Researcher: How can a binder cover exposed hydrophobic side chains on helices while also accommodating the charged residues around them? That is the problem at this site on a chemoreceptor zinc-binding domain-containing protein.

The target is: MNFDDAIAAHITWKVRLSQFIEGTRSDSISSADVEQDNRCDLGKWIHGEGAAFKAAPHYQDLMDKHAHFHKCAAEVVRKVESGDRDGARLALRDLSAQSRETVAAIMELRKDVAKR

The starting minibinder is: QRFYVLLIVEKGGVRLILFDVKENLTVTIYRFQFPESEKDKLVKELNVVPVTEDYYFLDYLDATEKSRKRFLELKRIYLNQ

In silico complex, binder last:
């Protein structure tokens, strides 16, 4: 998976949550599963092939930002599960900020790798 | 319309990457290369914001009408090649 695909995988998660909030997505999403940062394609890459870059300055930052993104995503799902759709929409706006942090971390890791 | 824009300032120019996210969550990626002289115009037209020194990003939730229009224009140009 290249860095463009990593970004695409990450942003798809945010779109999935938007669909879930608006009721246009019928598949089951649980907050416990969403909180797991190793089940999405980006998480699989970080813990698999991406581990080759563990020595890179921004590898740990990416891991941390991505794990935090999943915690925030789980909070969105918990609000939907409790029927608090307005709260979920507000939490989705907060999640967009965390998503930008994750994208930035991917791009900084890309720069680390390119310097080698 | 759900989309994202990544603009990358690199040696030799500017890379622009459009992510078009479909309702079934498939993503179509459109890639463009522009001379560095086009950077400021693209940033303004697409309303992308800096996320690092060399990278600009736009979430469709933050897009203006101008951003959406420019995104669609670029997509059409790509598809008509």

Modeller: All structures and binding effects here are inferred by computation, not observed. Each step makes one replacement in the binder and is compared with the parent, the best design so far.

Researcher: What does F19I do in the second strand?

Modeller: Predicted binding is reduced. F19 rests against target I7, A8 and I11, whereas isoleucine only grazes I7 and I11, and some packing elsewhere is lost too. The smaller, branched side chain probably cannot cover this patch as the ring does. F19 stays.

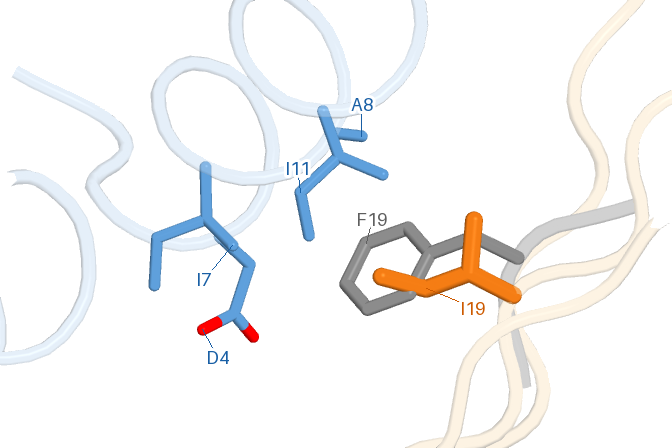
F19I beside target I7, A8 and I11, with the old side chain gray, the new one orange and target residues blue. Each close-up shows one of several predicted models, with close polar atoms joined by dashes; the discussion ignores those that don't recur across predictions.

Researcher: And L25F, in the third strand?

Modeller: Predicted affinity falls, so leucine remains. L25 lies against target T12, V15 and R16. Phenylalanine keeps those neighbours and adds Q19 and R25, so lost contact does not explain the result. A wholly nonpolar ring may be a poor match for that polar rim.

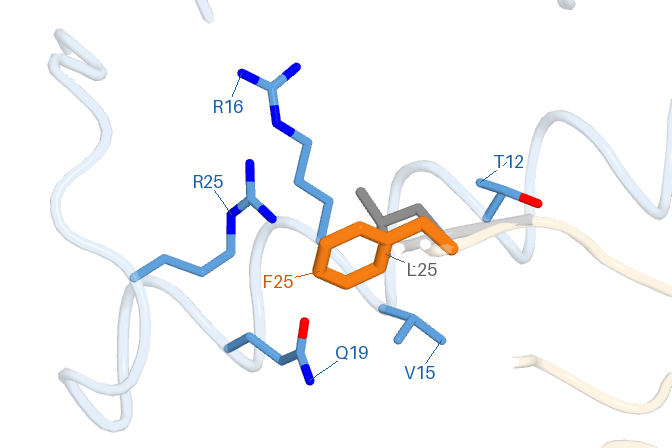
L25F among target T12, V15, R16, Q19 and R25.

Researcher: How does Y4N fare in the first strand?

Modeller: Predicted binding is about the same, and the parent stands. Tyrosine covers target I11 and V15, while asparagine reaches only I11, and binder L25 loses target T12. Meanwhile, binder D59 and Y60 settle against target K14, with Y60 hydrogen-bonding to its backbone, which may compensate.

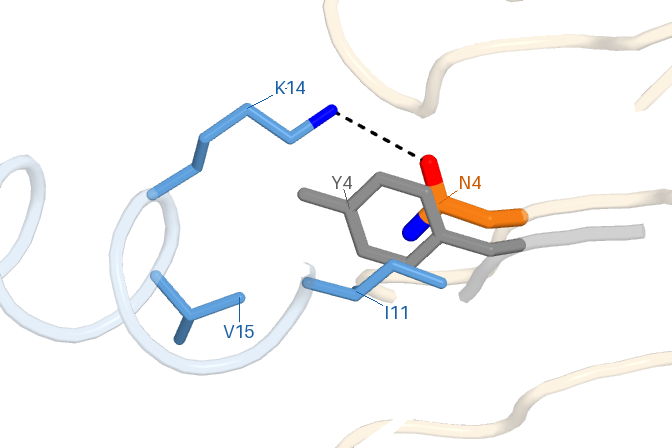
Y4N near target I11, K14 and V15.

Researcher: What about L25E?

Modeller: It reduces predicted binding and is dropped. Glutamate forms salt bridges with target R16 and R25 but gives up leucine's packing on T12 and V15. Exposed charge pairs compete with water, and here they apparently do not repay the lost coverage.

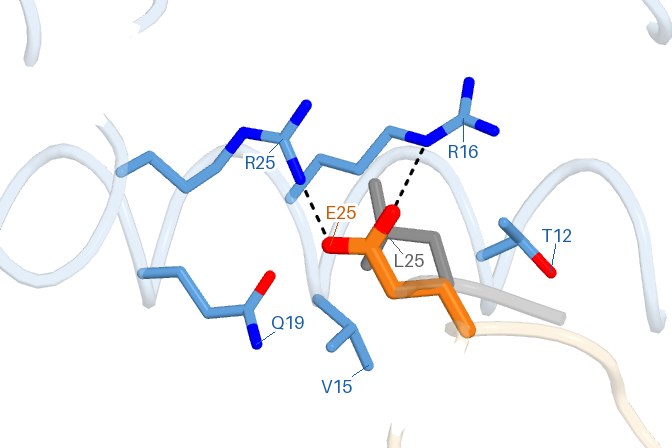
L25E with target T12, V15, R16 and R25.

Researcher: What happens with F19W?

Modeller: Predicted affinity holds roughly level. Tryptophan covers target I7, A8 and I11 as phenylalanine does and adds a hydrogen bond to the backbone of target D4, while binder V27 loses target A8. Either aromatic side chain seems to serve this patch. The parent keeps F19.

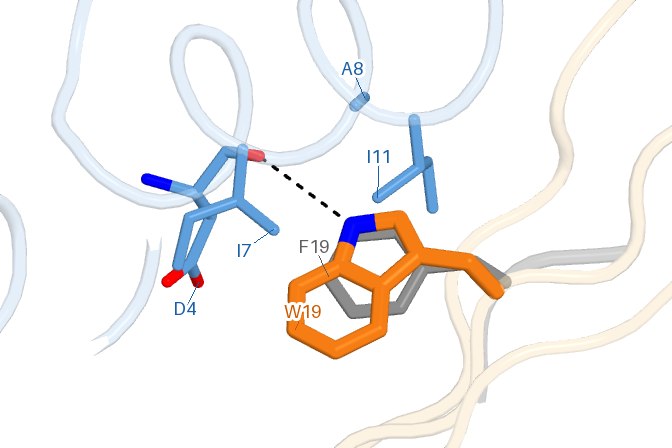
F19W beside target D4, I7, A8 and I11.

Researcher: And V51I, in the fourth strand?

Modeller: Predicted binding is improved. Valine only brushes target A104, whereas isoleucine fits against R100, V103 and A104. Its extra carbon probably closes a gap between strand and helix, where even arginine offers a nonpolar stem to lean on. Although binder L25 loses target T12, this design becomes the parent.

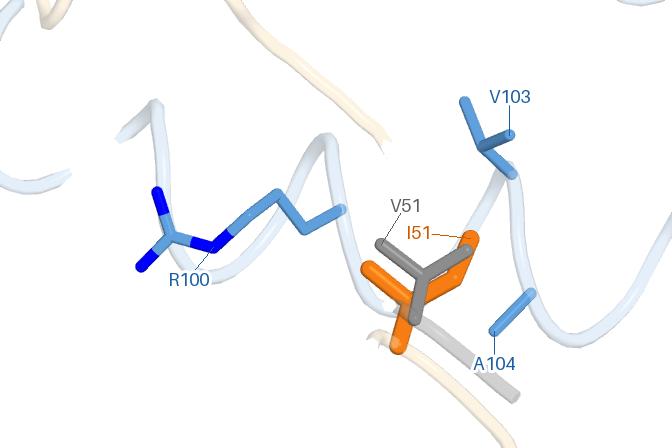
V51I facing target R100, V103 and A104.

Researcher: With I51 in place, what does L25Y do?

Modeller: It leaves predicted binding essentially unchanged and is not kept. Leucine now touches target V15 and R16. Tyrosine adds T12 and R25, with a hydrogen bond to R25, but the backbone of binder E23 loses its bond to target Q19. The hydroxyl may suit this rim better than phenylalanine's bare ring, though the parents differ.

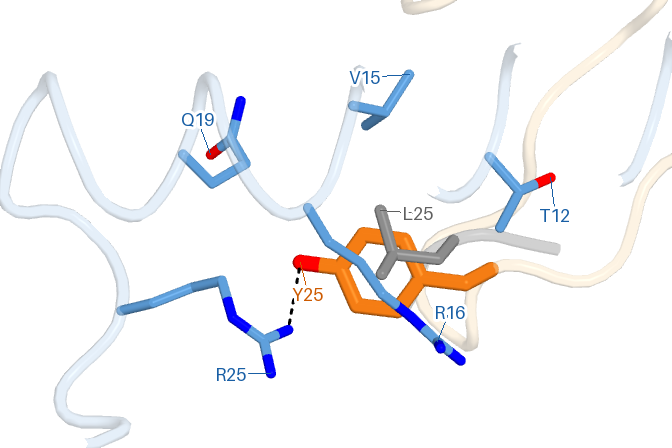
L25Y among target T12, V15, R16 and R25.

Researcher: And L25D?

Modeller: Predicted affinity falls. Aspartate hydrogen-bonds to target Q19 but abandons leucine's contacts with V15 and R16. Binder E23 also loses its bond to target Q19, and binder I51 slips off target R100. As with glutamate, uncovering target V15 is a plausible cost. L25 is retained.

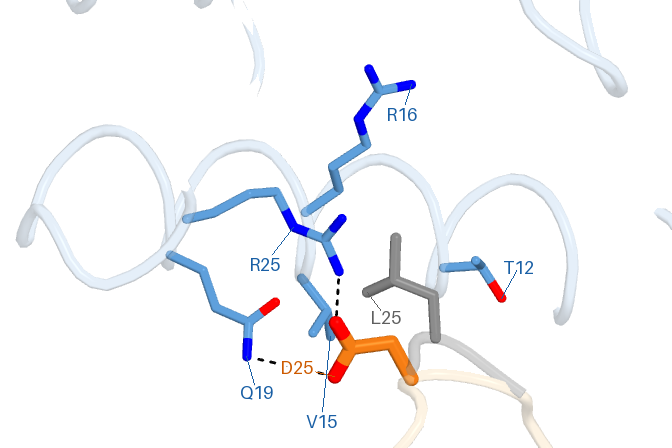
L25D near target V15, R16 and Q19.

Researcher: What comes of Y4F?

Modeller: Predicted affinity rises, and F4 joins I51 in the parent. Both rings lie on target I11 and V15, and binder L25 regains target T12. The contacts at position 4 do not explain the gain, but removing the hydroxyl may avoid the cost of drawing a polar group out of water beside a hydrophobic patch.

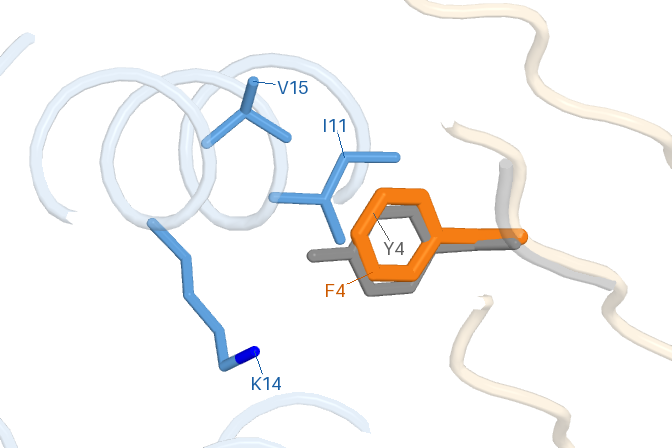
Y4F alongside target I11, K14 and V15.

Researcher: How about R2P, near the start of the chain?

Modeller: There is little change in predicted binding, so R2 stays. Proline touches target V15 as arginine does. Elsewhere, binder I29 and D59 gain packing on target D4 and K14 respectively, while binder L25 loses target T12. Arginine's charge appears dispensable here.

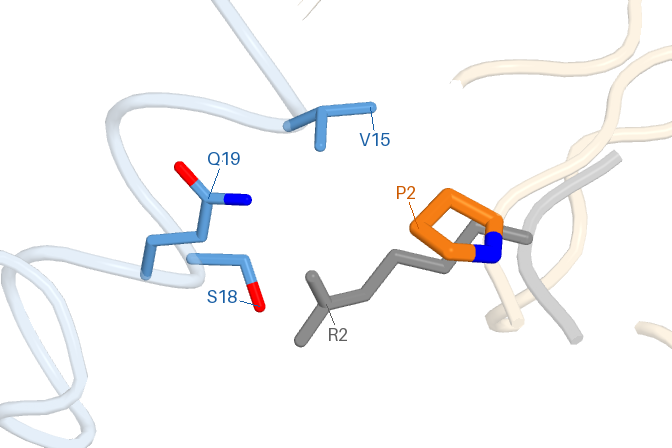
R2P near target V15, S18 and Q19.

Researcher: What does I17V do in the second strand?

Modeller: Predicted binding is sharply reduced, and the replacement is discarded. I17 makes only glancing contact with target D4, yet with valine the binder cannot be placed reliably on the target. That contact does not explain so large a loss. Isoleucine may support the binder's own fold, but this is conjecture.

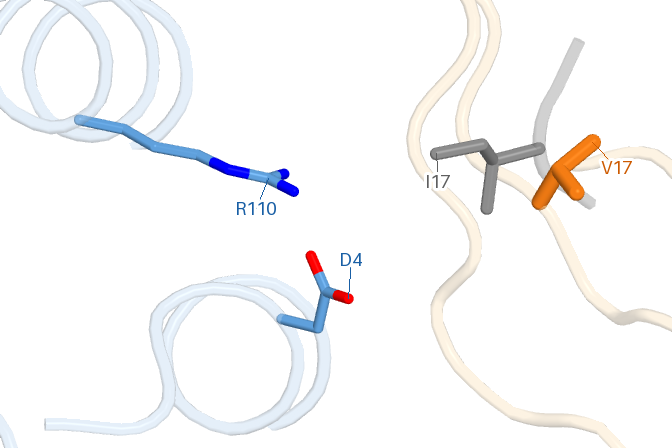
I17V with target D4 and R110.

Researcher: And D54E, in a loop?

Modeller: Predicted affinity barely moves. Either acid pairs with target K111, suggesting that extra reach is unnecessary. Binder R2 gains a salt bridge to target E22, while binder T52 loses target A104. The parent retains D54.

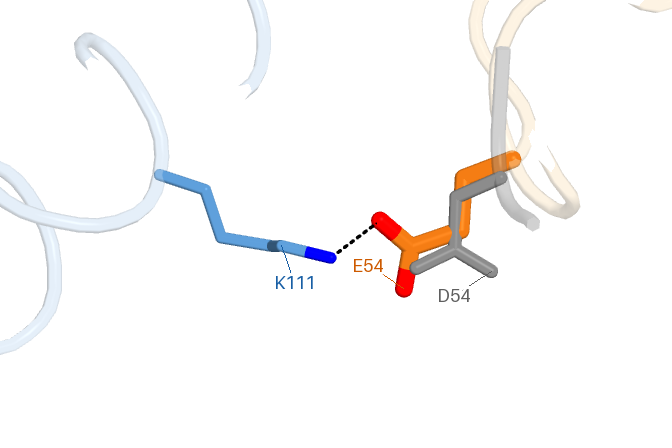
D54E beside target K111.

Researcher: What is the effect of R2V?

Modeller: Predicted binding is much the same, and so the parent is kept. Valine meets target V15, as arginine and proline do. Such different side chains behaving alike suggests that this position needs only modest nonpolar contact.

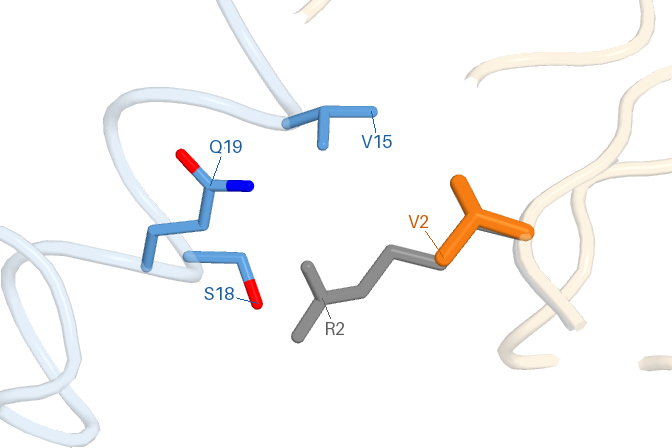
R2V next to target V15, S18 and Q19.

Researcher: How does the loop replacement L61F turn out?

Modeller: This step is neutral for predicted affinity. Leucine and phenylalanine both lean on target L92, and binder D59 adds packing against target K14. The larger ring finds no new partner, which may be why it offers no advantage. L61 remains.

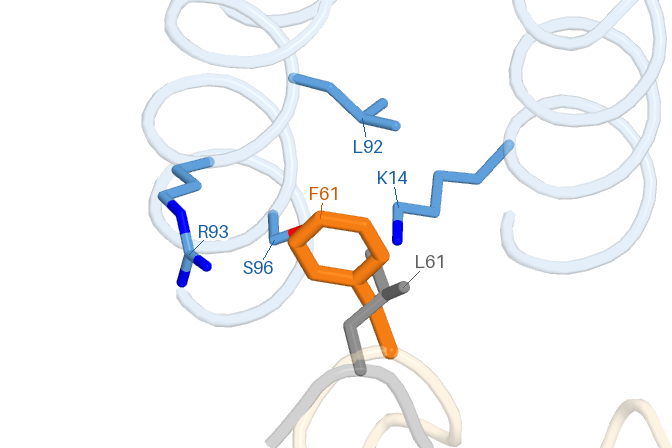
L61F with target K14, L92, R93 and S96.

Researcher: And V49E, in the fourth strand?

Modeller: Predicted binding is effectively unchanged, so valine stays. It only skims target R100, and glutamate makes no lasting target contact. Placing an acid near an arginine does not guarantee a salt bridge.

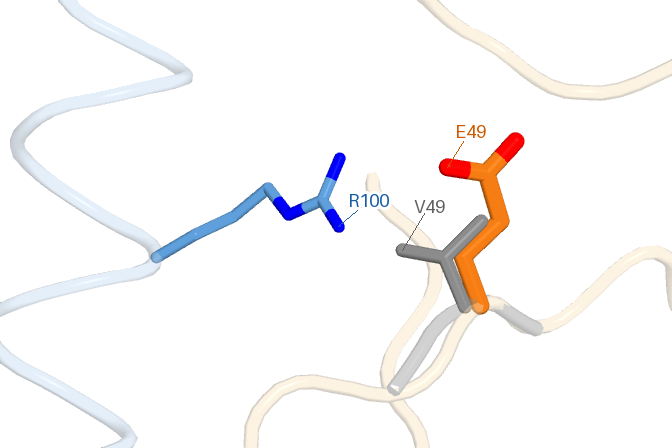
V49E near target R100.

Researcher: What about Y55V, in the fifth strand?

Modeller: It improves predicted binding and is carried forward. Both side chains sit against target M107. In the starting design, tyrosine also hydrogen-bonds to that residue's backbone, but the current parent lacks this bond. The contacts leave the gain unexplained. Valine's preference for strands may help, or a compact nonpolar group may fit the methionine more comfortably.

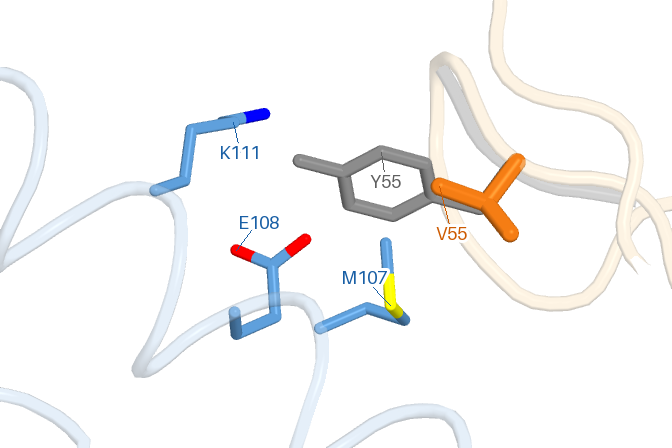
Y55V beside target M107, E108 and K111.

Researcher: What does D62E do?

Modeller: Predicted affinity stays about level, and D62 is kept. Both acids form a salt bridge from this binder loop to target R100, so the pairing seems to tolerate either length.

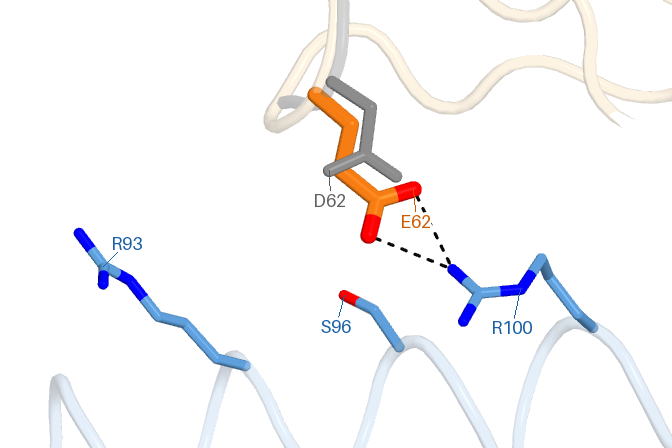
D62E with target R93, S96 and R100.

Researcher: Which design ranks highest overall?

Modeller: The one carrying V51I, Y4F and Y55V. Its predicted binding is greatly improved over the start, and its interface is modelled with confidence.

Its sequence is: QRFFVLLIVEKGGVRLILFDVKENLTVTIYRFQFPESEKDKLVKELNVVPITEDVYFLDYLDATEKSRKRFLELKRIYLNQ

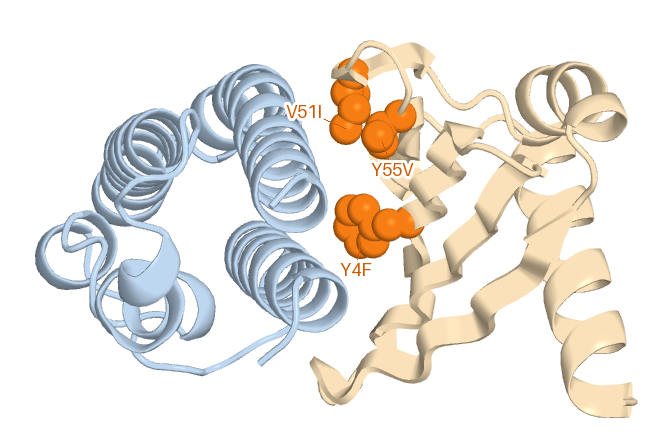
The whole complex, with the target pale blue, the binder pale orange and the replaced side chains F4, I51 and V55 as orange spheres.

Researcher: So what does this target want from a binder?

Modeller: The predictions favor strands that lay well-fitted nonpolar side chains across its helices. On one side, that means an aromatic residue at binder position 19 over target I7, A8 and I11, phenylalanine at binder position 4 over target I11 and V15, and leucine or tyrosine at binder position 25 over target V15 and R16. On the other, binder I51 reaches target R100, V103 and A104, while binder V55 joins L6 and I8 around target M107.

Salt bridges border this surface, including those from binder positions 54 and 62 to target K111 and R100, where either acid serves. Binder positions 2, 49 and 61 tolerate the alternatives tried. Within the binder, the predictions argue against isoleucine at 19, an acid or phenylalanine at 25, and above all shortening I17 to valine. They favor keeping the hydrophobic patches covered over trading that coverage for additional charge pairs.